Q: The target is the endoribonuclease HigB from Proteus vulgaris: MIKSFKHKGLKLLFEKGVTSGVPAQDVDRINDRLQAIDTATEIGELNRQIYKLHPLKGDREGYWSITVRANWRITFQFINGDAYILNYEDYH

The starting antibody Fv is: VH: EVQLVQSGAEVKKPGASVKVSCKASGYNFTGYAIHWVRQAPGQGLEWIGGIVPLFDYTIYRRKFQGRVTMTADTSTSTVYMELSSLRSEDTAVYYCARLSKKLGNYWGQGTLVTVSS VL: DVQVTQSPSSLSASVGDRVTITCRSSQSDDDISLEDLLSWYLHKPGKAPQLLIYEASNRASGVPDRFSGSGSGTDFTLTISSLQPEDFATYYCMQYLSERLTFGQGTKVEIK

Computed backbone of the complex, before any changes:
């Protein structure tokens, strides 16, 4: 289950269906990935080719990344079947 | 049925290394973390680290960083824990475990490692 | 690393006694509720640890209702309302944070 968000736009989209906090072109892809994260019980369930699931390193140890579009990704901690601190980030 | 079967007891001298195996069955091996926990005589439980076989993703307790290596072999569904530069205080029973609040907890039978002069 | 402190380290009790064990985590988090990630285990020599309580207050399957957990923030409590002969064991809290596990030092519950 998703338990917390860092990104306010993701939170509004997930909890209330409010789309104004994320790019309009990304809404459907974001919702797909949020639903997958919310239902996953183990991290391997997010290992879908289009998500490009991978762990983050260094200062971001304990975080996972899945791709939404181009350089944009959802990052989160995944702890004992729950997801925390979801963020929507541009990576260069 | 989920099962975790560990390798047998080991006797080592100080300064040696030990490699303990944990063979998993009954579930999708690559996506689920395996944790290693030890208990020295008269001591409490101590987490050593964990591995998600997907991408060989490892997290170690900082105390063991530099002395422990965990690996996975997906072809045999087996996780390995190698502890180097052994000392007498590393004498313990070593457990592998798959710990999940939703999917249940499964523990290996334990592997006694004795470090003696 | 997160530190987890249990109290007491041991206690002596009789069958039928109410037993209370406390657990304190050294770290809080603005974005993560630590009670979601706090478990209690029972451990007897020669056996694997047994999950008693998950998410601070939820009994695991098959665990008797004399076991209860409570707490929030960084402070948690395991209570055994009426101690039974099979409950003499060592009890551990475990904090699961940032994919790391931290056990408390353990509380040995002994027959008086």
């Amino acid at each position: 289950m998703i338990k917390s968000f860092k990104h306010k736009g993701l939170k509004l989209l997930f909890e209330k269906g409010v789309t104004s906090g994320v790019p309009a072109q990304d809404v459907d892809r974001i919702n797909d990935r949020l639903q997958a994260i919310d239902t996953a019980t183990e991290i391997g369930e997010l290992n879908r080719q289009i998500y490009k699931l991978h762990p983050l390193k260094g200062d971001r140890e304990g975080y996972w990344s899945i791709t939404v579009r181009a350089n944009w990704r959802i990052t989160f901690q995944f702890i004992n079947g729950d997801a925390y601190i979801l963020n929507y980030e541009d990576y260069h | 049925e989920v099962q975790l079967v560990q390798s047998g007891a080991e006797v080592k001298k100080p300064g040696a290394s030990v490699k303990v195996s944990c063979k998993a069955s009954g579930y999708n091996f690559t996506g689920y973390a395996i944790h290693w926990v030890r208990q020295a005589p008269g001591q409490g439980l101590e987490w050593i680290g964990g591995i998600v076989p997907l991408f060989d993703y490892t997290i170690y307790r900082r105390k063991f960083q530099g002395r422990v290596t965990m690996t996975a072999d997906t072809s045999t569904s087996t996780v390995y824990m190698e502890l180097s530069s052994l000392r007498s205080e590393d004498t313990a029973v070593y457990y592998c475990a798959r710990l999940s609040k939703k999917l249940g907890n499964y523990w290996g039978q334990g592997t006694l490692v004795t470090v003696s002069s | 690393d997160v530190q987890v402190t249990q109290s007491p380290s041991s206690l002596s009790a009789s069958v039928g006694d109410r037993v209370t064990i406390t657990c304190r985590s050294s770290q809080s988090d603005d974005d993560i509720s630590l009670e979601d990630l706090l478990s209690w285990y029972l451990h007897k020599p020669g056996k694997a640890p047994q999950l008693l309580i998950y998410e601070a207050s939820n009994r695991a399957s098959g665990v008797p209702d004399r076991f209860s957990g409570s707490g929030s923030g960084t402070d948690f409590t395991l209570t055994i309302s009426s101690l039974q002969p099979e409950d003499f064991a060592t009890y551990y809290c475990m904090q699961y944070l940032s994919e790391r596990l931290t056990f408390g030092q353990g509380t040995k519950v002994e027959i008086k």

A: Every structure and binding verdict here comes from computation, not from experiment.

Q: Each chain is numbered sequentially, with H: and L: for heavy and light and no prefix for HigB. H:Ser100, in the third heavy-chain loop, hydrogen-bonds to Glu42. Is H:S100H neutral for binding?

A: No, it's predicted to be detrimental. Histidine bonds to the Thr41 backbone instead, and antibody contacts with Ile43 and Gly44 disappear, perhaps because the ring shifts the fit. Serine stays.

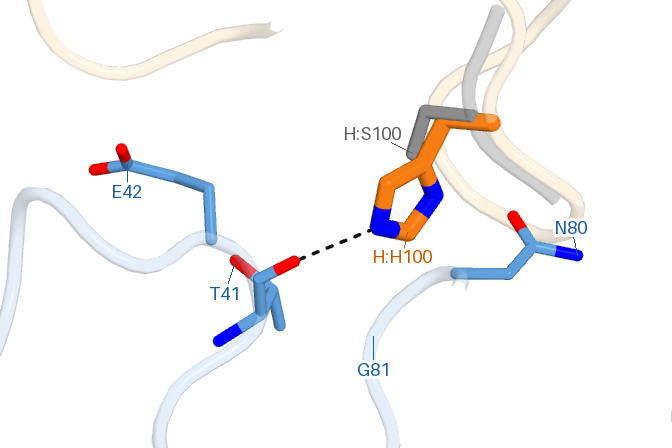
H:S100H beside Thr41, Glu42, Asn80 and Gly81, with the old side chain gray, the new one orange and target residues blue. These views use one predicted model apiece and draw its polar contacts as dashes; only those that persist from model to model count as bonds in the text.

Q: L:Leu37, in the first light-chain loop, rests against Ile79. Is L:L37Y beneficial, detrimental or neutral?

A: Strongly detrimental, by prediction, so leucine is kept. No reliable pose emerges, and crowding by the larger tyrosine is only a guess.

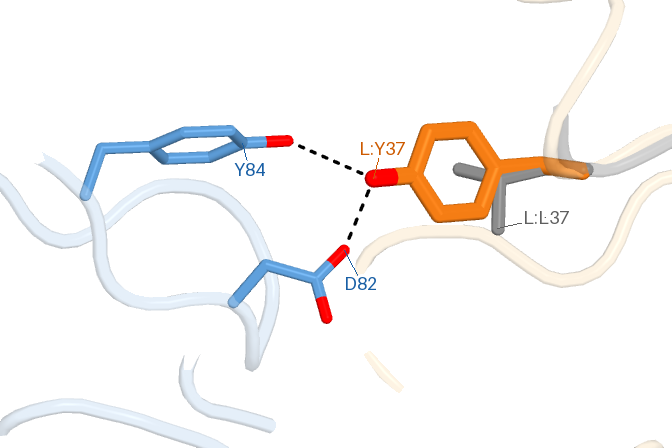
L:L37Y near Asp82 and Tyr84, with the old binder laid onto the new pose.

Q: L:Tyr96, in the third light-chain loop, lies against Ile79 and Asn80. After L:Y96N, does the antibody bind more or less avidly?

A: More avidly, the prediction says, so this variant becomes the working design. Asparagine retains only Ile79, while L:Ser98 gains a hydrogen bond to Gln77 and H:Val52 moves from Ile43 to Trp64. Removing the ring may let the loops settle better.

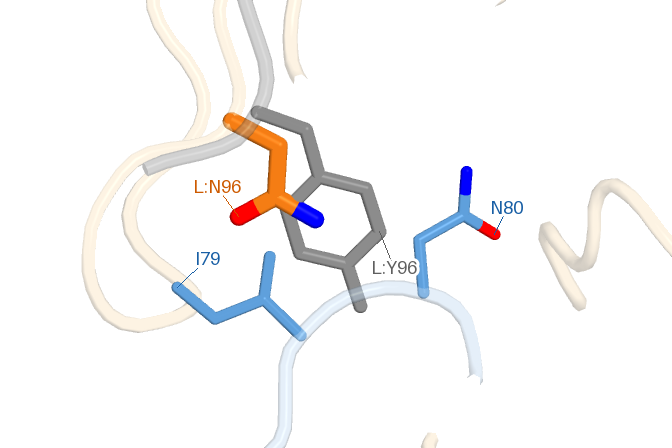
L:Y96N beside Ile79 and Asn80.

Q: H:Leu103, in the third heavy-chain loop, contacts Glu42. Is H:L103T a neutral swap?

A: Yes, as modelled, so leucine stays. Threonine only grazes Glu42, suggesting that this contact contributes little.

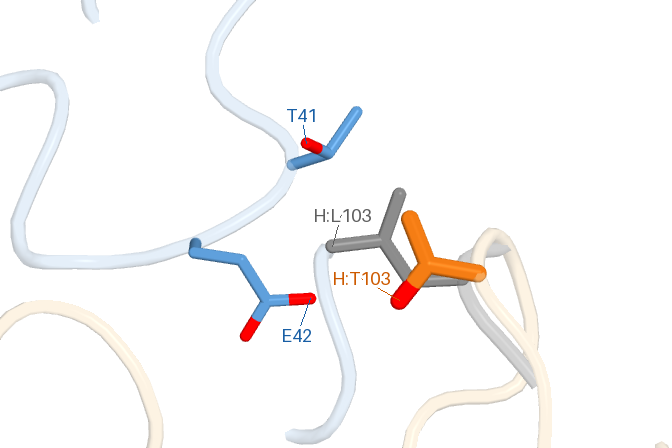
H:L103T beside Thr41 and Glu42.

Q: H:Gly31, in the first heavy-chain loop, shares a backbone hydrogen bond with Gly44. Which label fits H:G31S: beneficial, detrimental or neutral?

A: Neutral, by prediction, and glycine stays. The bond is lost, but H:Lys102 gains a salt bridge to Glu45, which may compensate.

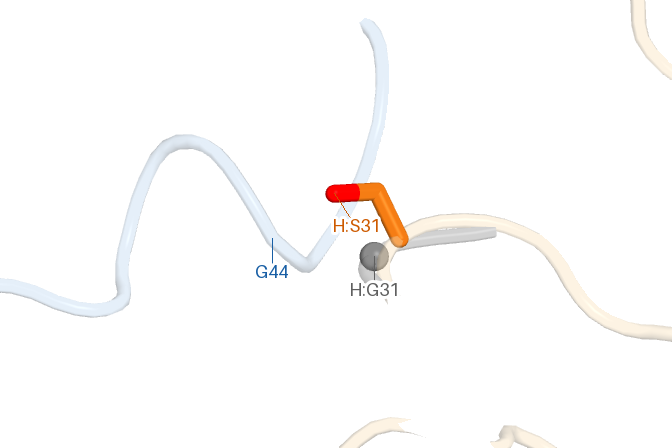
H:G31S beside Gly44.

Q: L:Arg100, in the third light-chain loop, forms a salt bridge with Glu61. Is binding tighter or weaker after L:R100Y?

A: It's predicted to be far weaker, with no dependable pose, so arginine remains. Tyrosine cannot supply the positive charge that Glu61 probably needs.

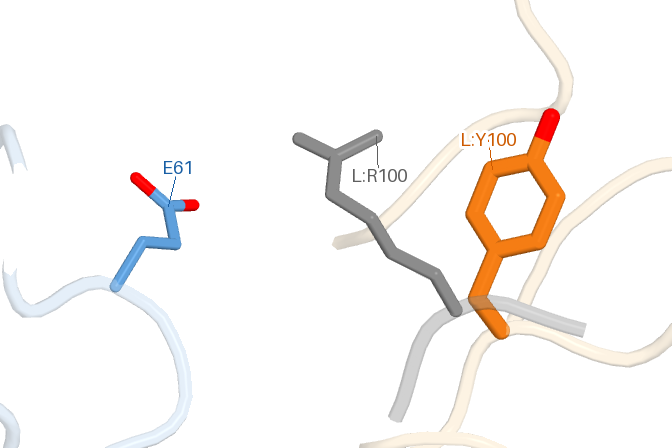
L:R100Y beside Glu61.

Q: L:Asn96 touches Ile79. Is L:N96Q neutral?

A: Yes, computed binding holds steady, and asparagine stays. Glutamine also reaches Ile79, so either amide seems to fit.

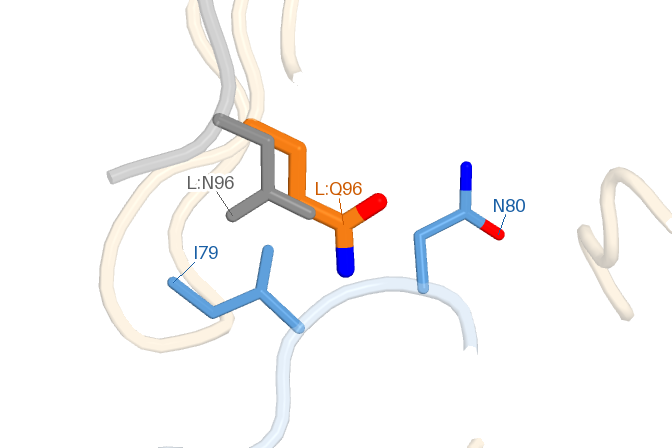
L:N96Q beside Ile79 and Asn80.

Q: H:Tyr32, in the first heavy-chain loop, leans on Glu42. Would you call H:Y32K beneficial, detrimental or neutral?

A: Neutral, as modelled, so tyrosine remains. Lysine keeps that contact and adds a backbone hydrogen bond to Glu42. Elsewhere, new salt bridges to Lys3 and Asp82 may be offset by lost packing against Trp64, Ile79 and Asn80.

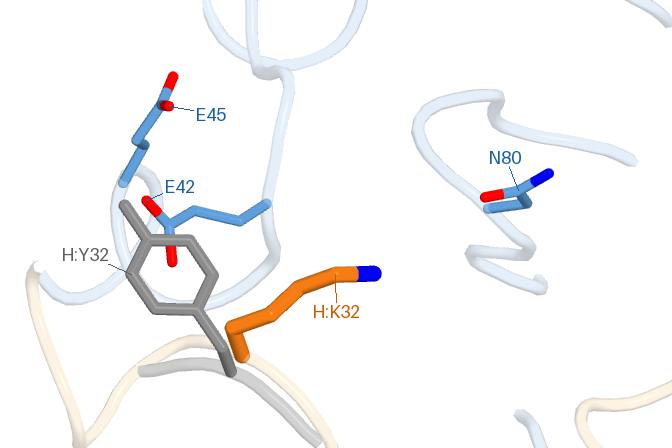
H:Y32K beside Glu42, Glu45 and Asn80.

Q: H:Leu99, in the third heavy-chain loop, just brushes Asn80. Is binding more or less avid after H:L99E?

A: More avid, by prediction, and the swap joins the working design. Glutamate sits against Asn80, and H:Asn28 gains a hydrogen bond to Glu42, although H:Lys101 loses its backbone bond to Asn80. A carboxylate plausibly suits that amide better than leucine's hydrocarbon does.

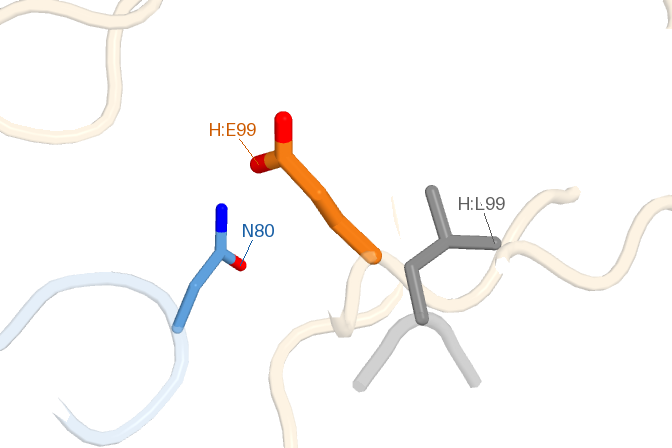
H:L99E beside Asn80.

Q: H:Leu54, in the second heavy-chain loop, makes only glancing contact with Ile43, Gly44, Asn47 and Leu53. Is H:L54R a neutral change as far as binding goes?

A: No, it's predicted to be severely detrimental, and leucine stays. The variant has no trustworthy pose, so contacts cannot explain the drop. A long, charged side chain may fit poorly beside this partly hydrophobic patch.

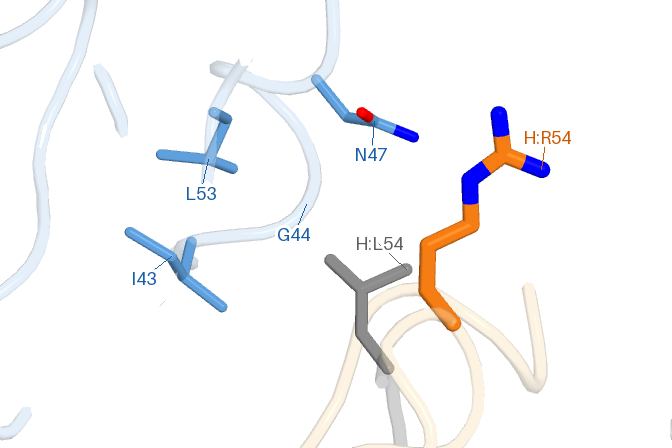
H:L54R beside Ile43, Gly44, Asn47 and Leu53.

Q: H:Glu99 sits against Asn80. Choose one label for H:E99H: beneficial, detrimental or neutral.

A: Detrimental, as computed, so the working design keeps glutamate. Histidine hardly reaches Asn80, and the H:Asn28 bond to Glu42 goes. Polarity alone seems insufficient; glutamate's shape or charge may matter.

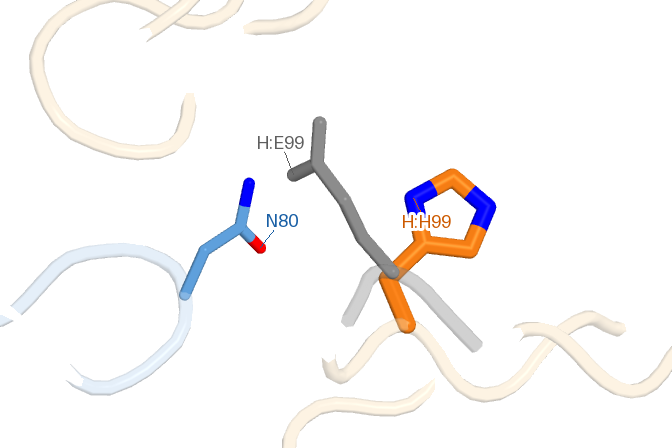
H:E99H beside Asn80.

Q: In the working design, H:Ser100 now just skims Asn80. After H:S100H in this setting, does the antibody bind more or less avidly?

A: Slightly more avidly, by prediction, and the swap is carried forward. Histidine nestles against Asn80 with no other contacts lost. The same swap is unfavorable in the starting design, so L:Y96N, the neighboring H:L99E or both may change where the ring can sit.

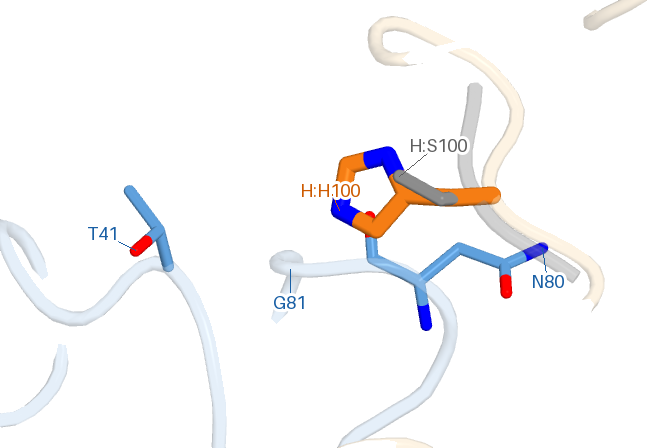
H:S100H beside Thr41, Asn80 and Gly81.

Q: With H:His100 resting on Asn80, is H:H100G neutral?

A: Yes, modelled binding is about the same, and histidine stays. Glycine hydrogen-bonds to Asn80 through its backbone. Packing is gained at Gly81 and Ile79, while the first light-chain loop loses contacts with Ser4, Tyr84 and Ile85. These changes may roughly cancel, so the ring appears dispensable.

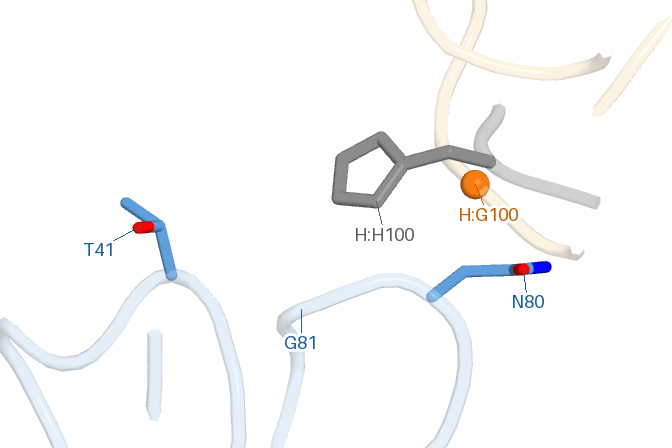
H:H100G beside Thr41, Asn80 and Gly81.

Q: L:Ser98, in the third light-chain loop, hydrogen-bonds to Gln77. Is L:S98A beneficial, detrimental or neutral?

A: Neutral, by prediction, so serine remains. Alanine bonds to Gln77 through its backbone, which probably makes the hydroxyl unnecessary.

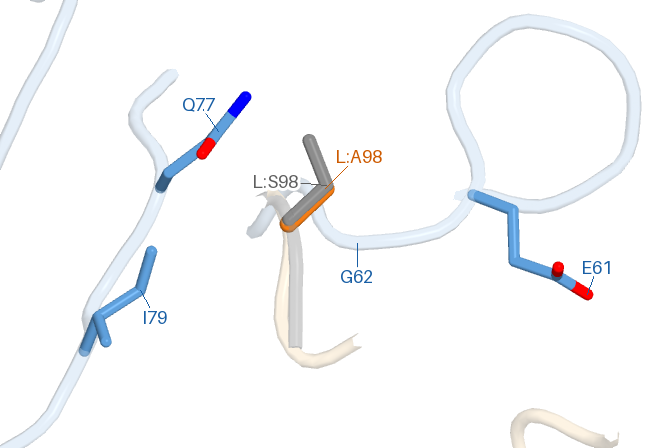
L:S98A beside Glu61, Gly62, Gln77 and Ile79.

Q: Which design comes out best overall?

A: The one carrying L:Y96N, H:L99E and H:S100H. It's predicted to bind far better than the start, though confidence in its modelled interface is only moderate. Its sequence is: VH: EVQLVQSGAEVKKPGASVKVSCKASGYNFTGYAIHWVRQAPGQGLEWIGGIVPLFDYTIYRRKFQGRVTMTADTSTSTVYMELSSLRSEDTAVYYCAREHKKLGNYWGQGTLVTVSS VL: DVQVTQSPSSLSASVGDRVTITCRSSQSDDDISLEDLLSWYLHKPGKAPQLLIYEASNRASGVPDRFSGSGSGTDFTLTISSLQPEDFATYYCMQNLSERLTFGQGTKVEIK

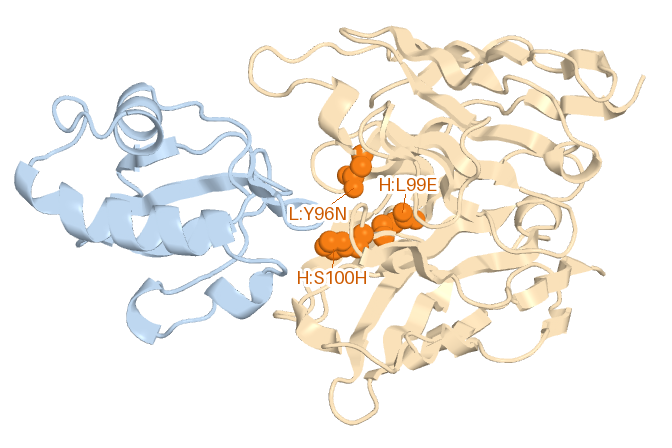
The whole final complex, with HigB pale blue, the antibody pale orange and the side chains that differ from the start as orange spheres.

Q: What does HigB want from a binder?

A: The predictions favor keeping the positive charge of L:Arg100 opposite Glu61, and the aliphatic side chains of L:Leu37 against Ile79 and Tyr84 and of H:Leu54 beside Asn47. The modelled interface also has the aromatic H:Phe55 and H:Tyr57 on Pro55 and Trp64, and L:Ile32 on Tyr84 and Ile85, though no swap tests those.

Around Ile79 and Asn80, the predictions prefer an amide to tyrosine at L:96, and glutamate to leucine or histidine at H:99. With those in place, histidine at H:100 adds a little, and glycine does about as well. H:31, H:32, H:103 and L:98 each tolerate the one alternative tried. The swaps the predictions most disfavor are tyrosine at L:37 or L:100 and arginine at H:54.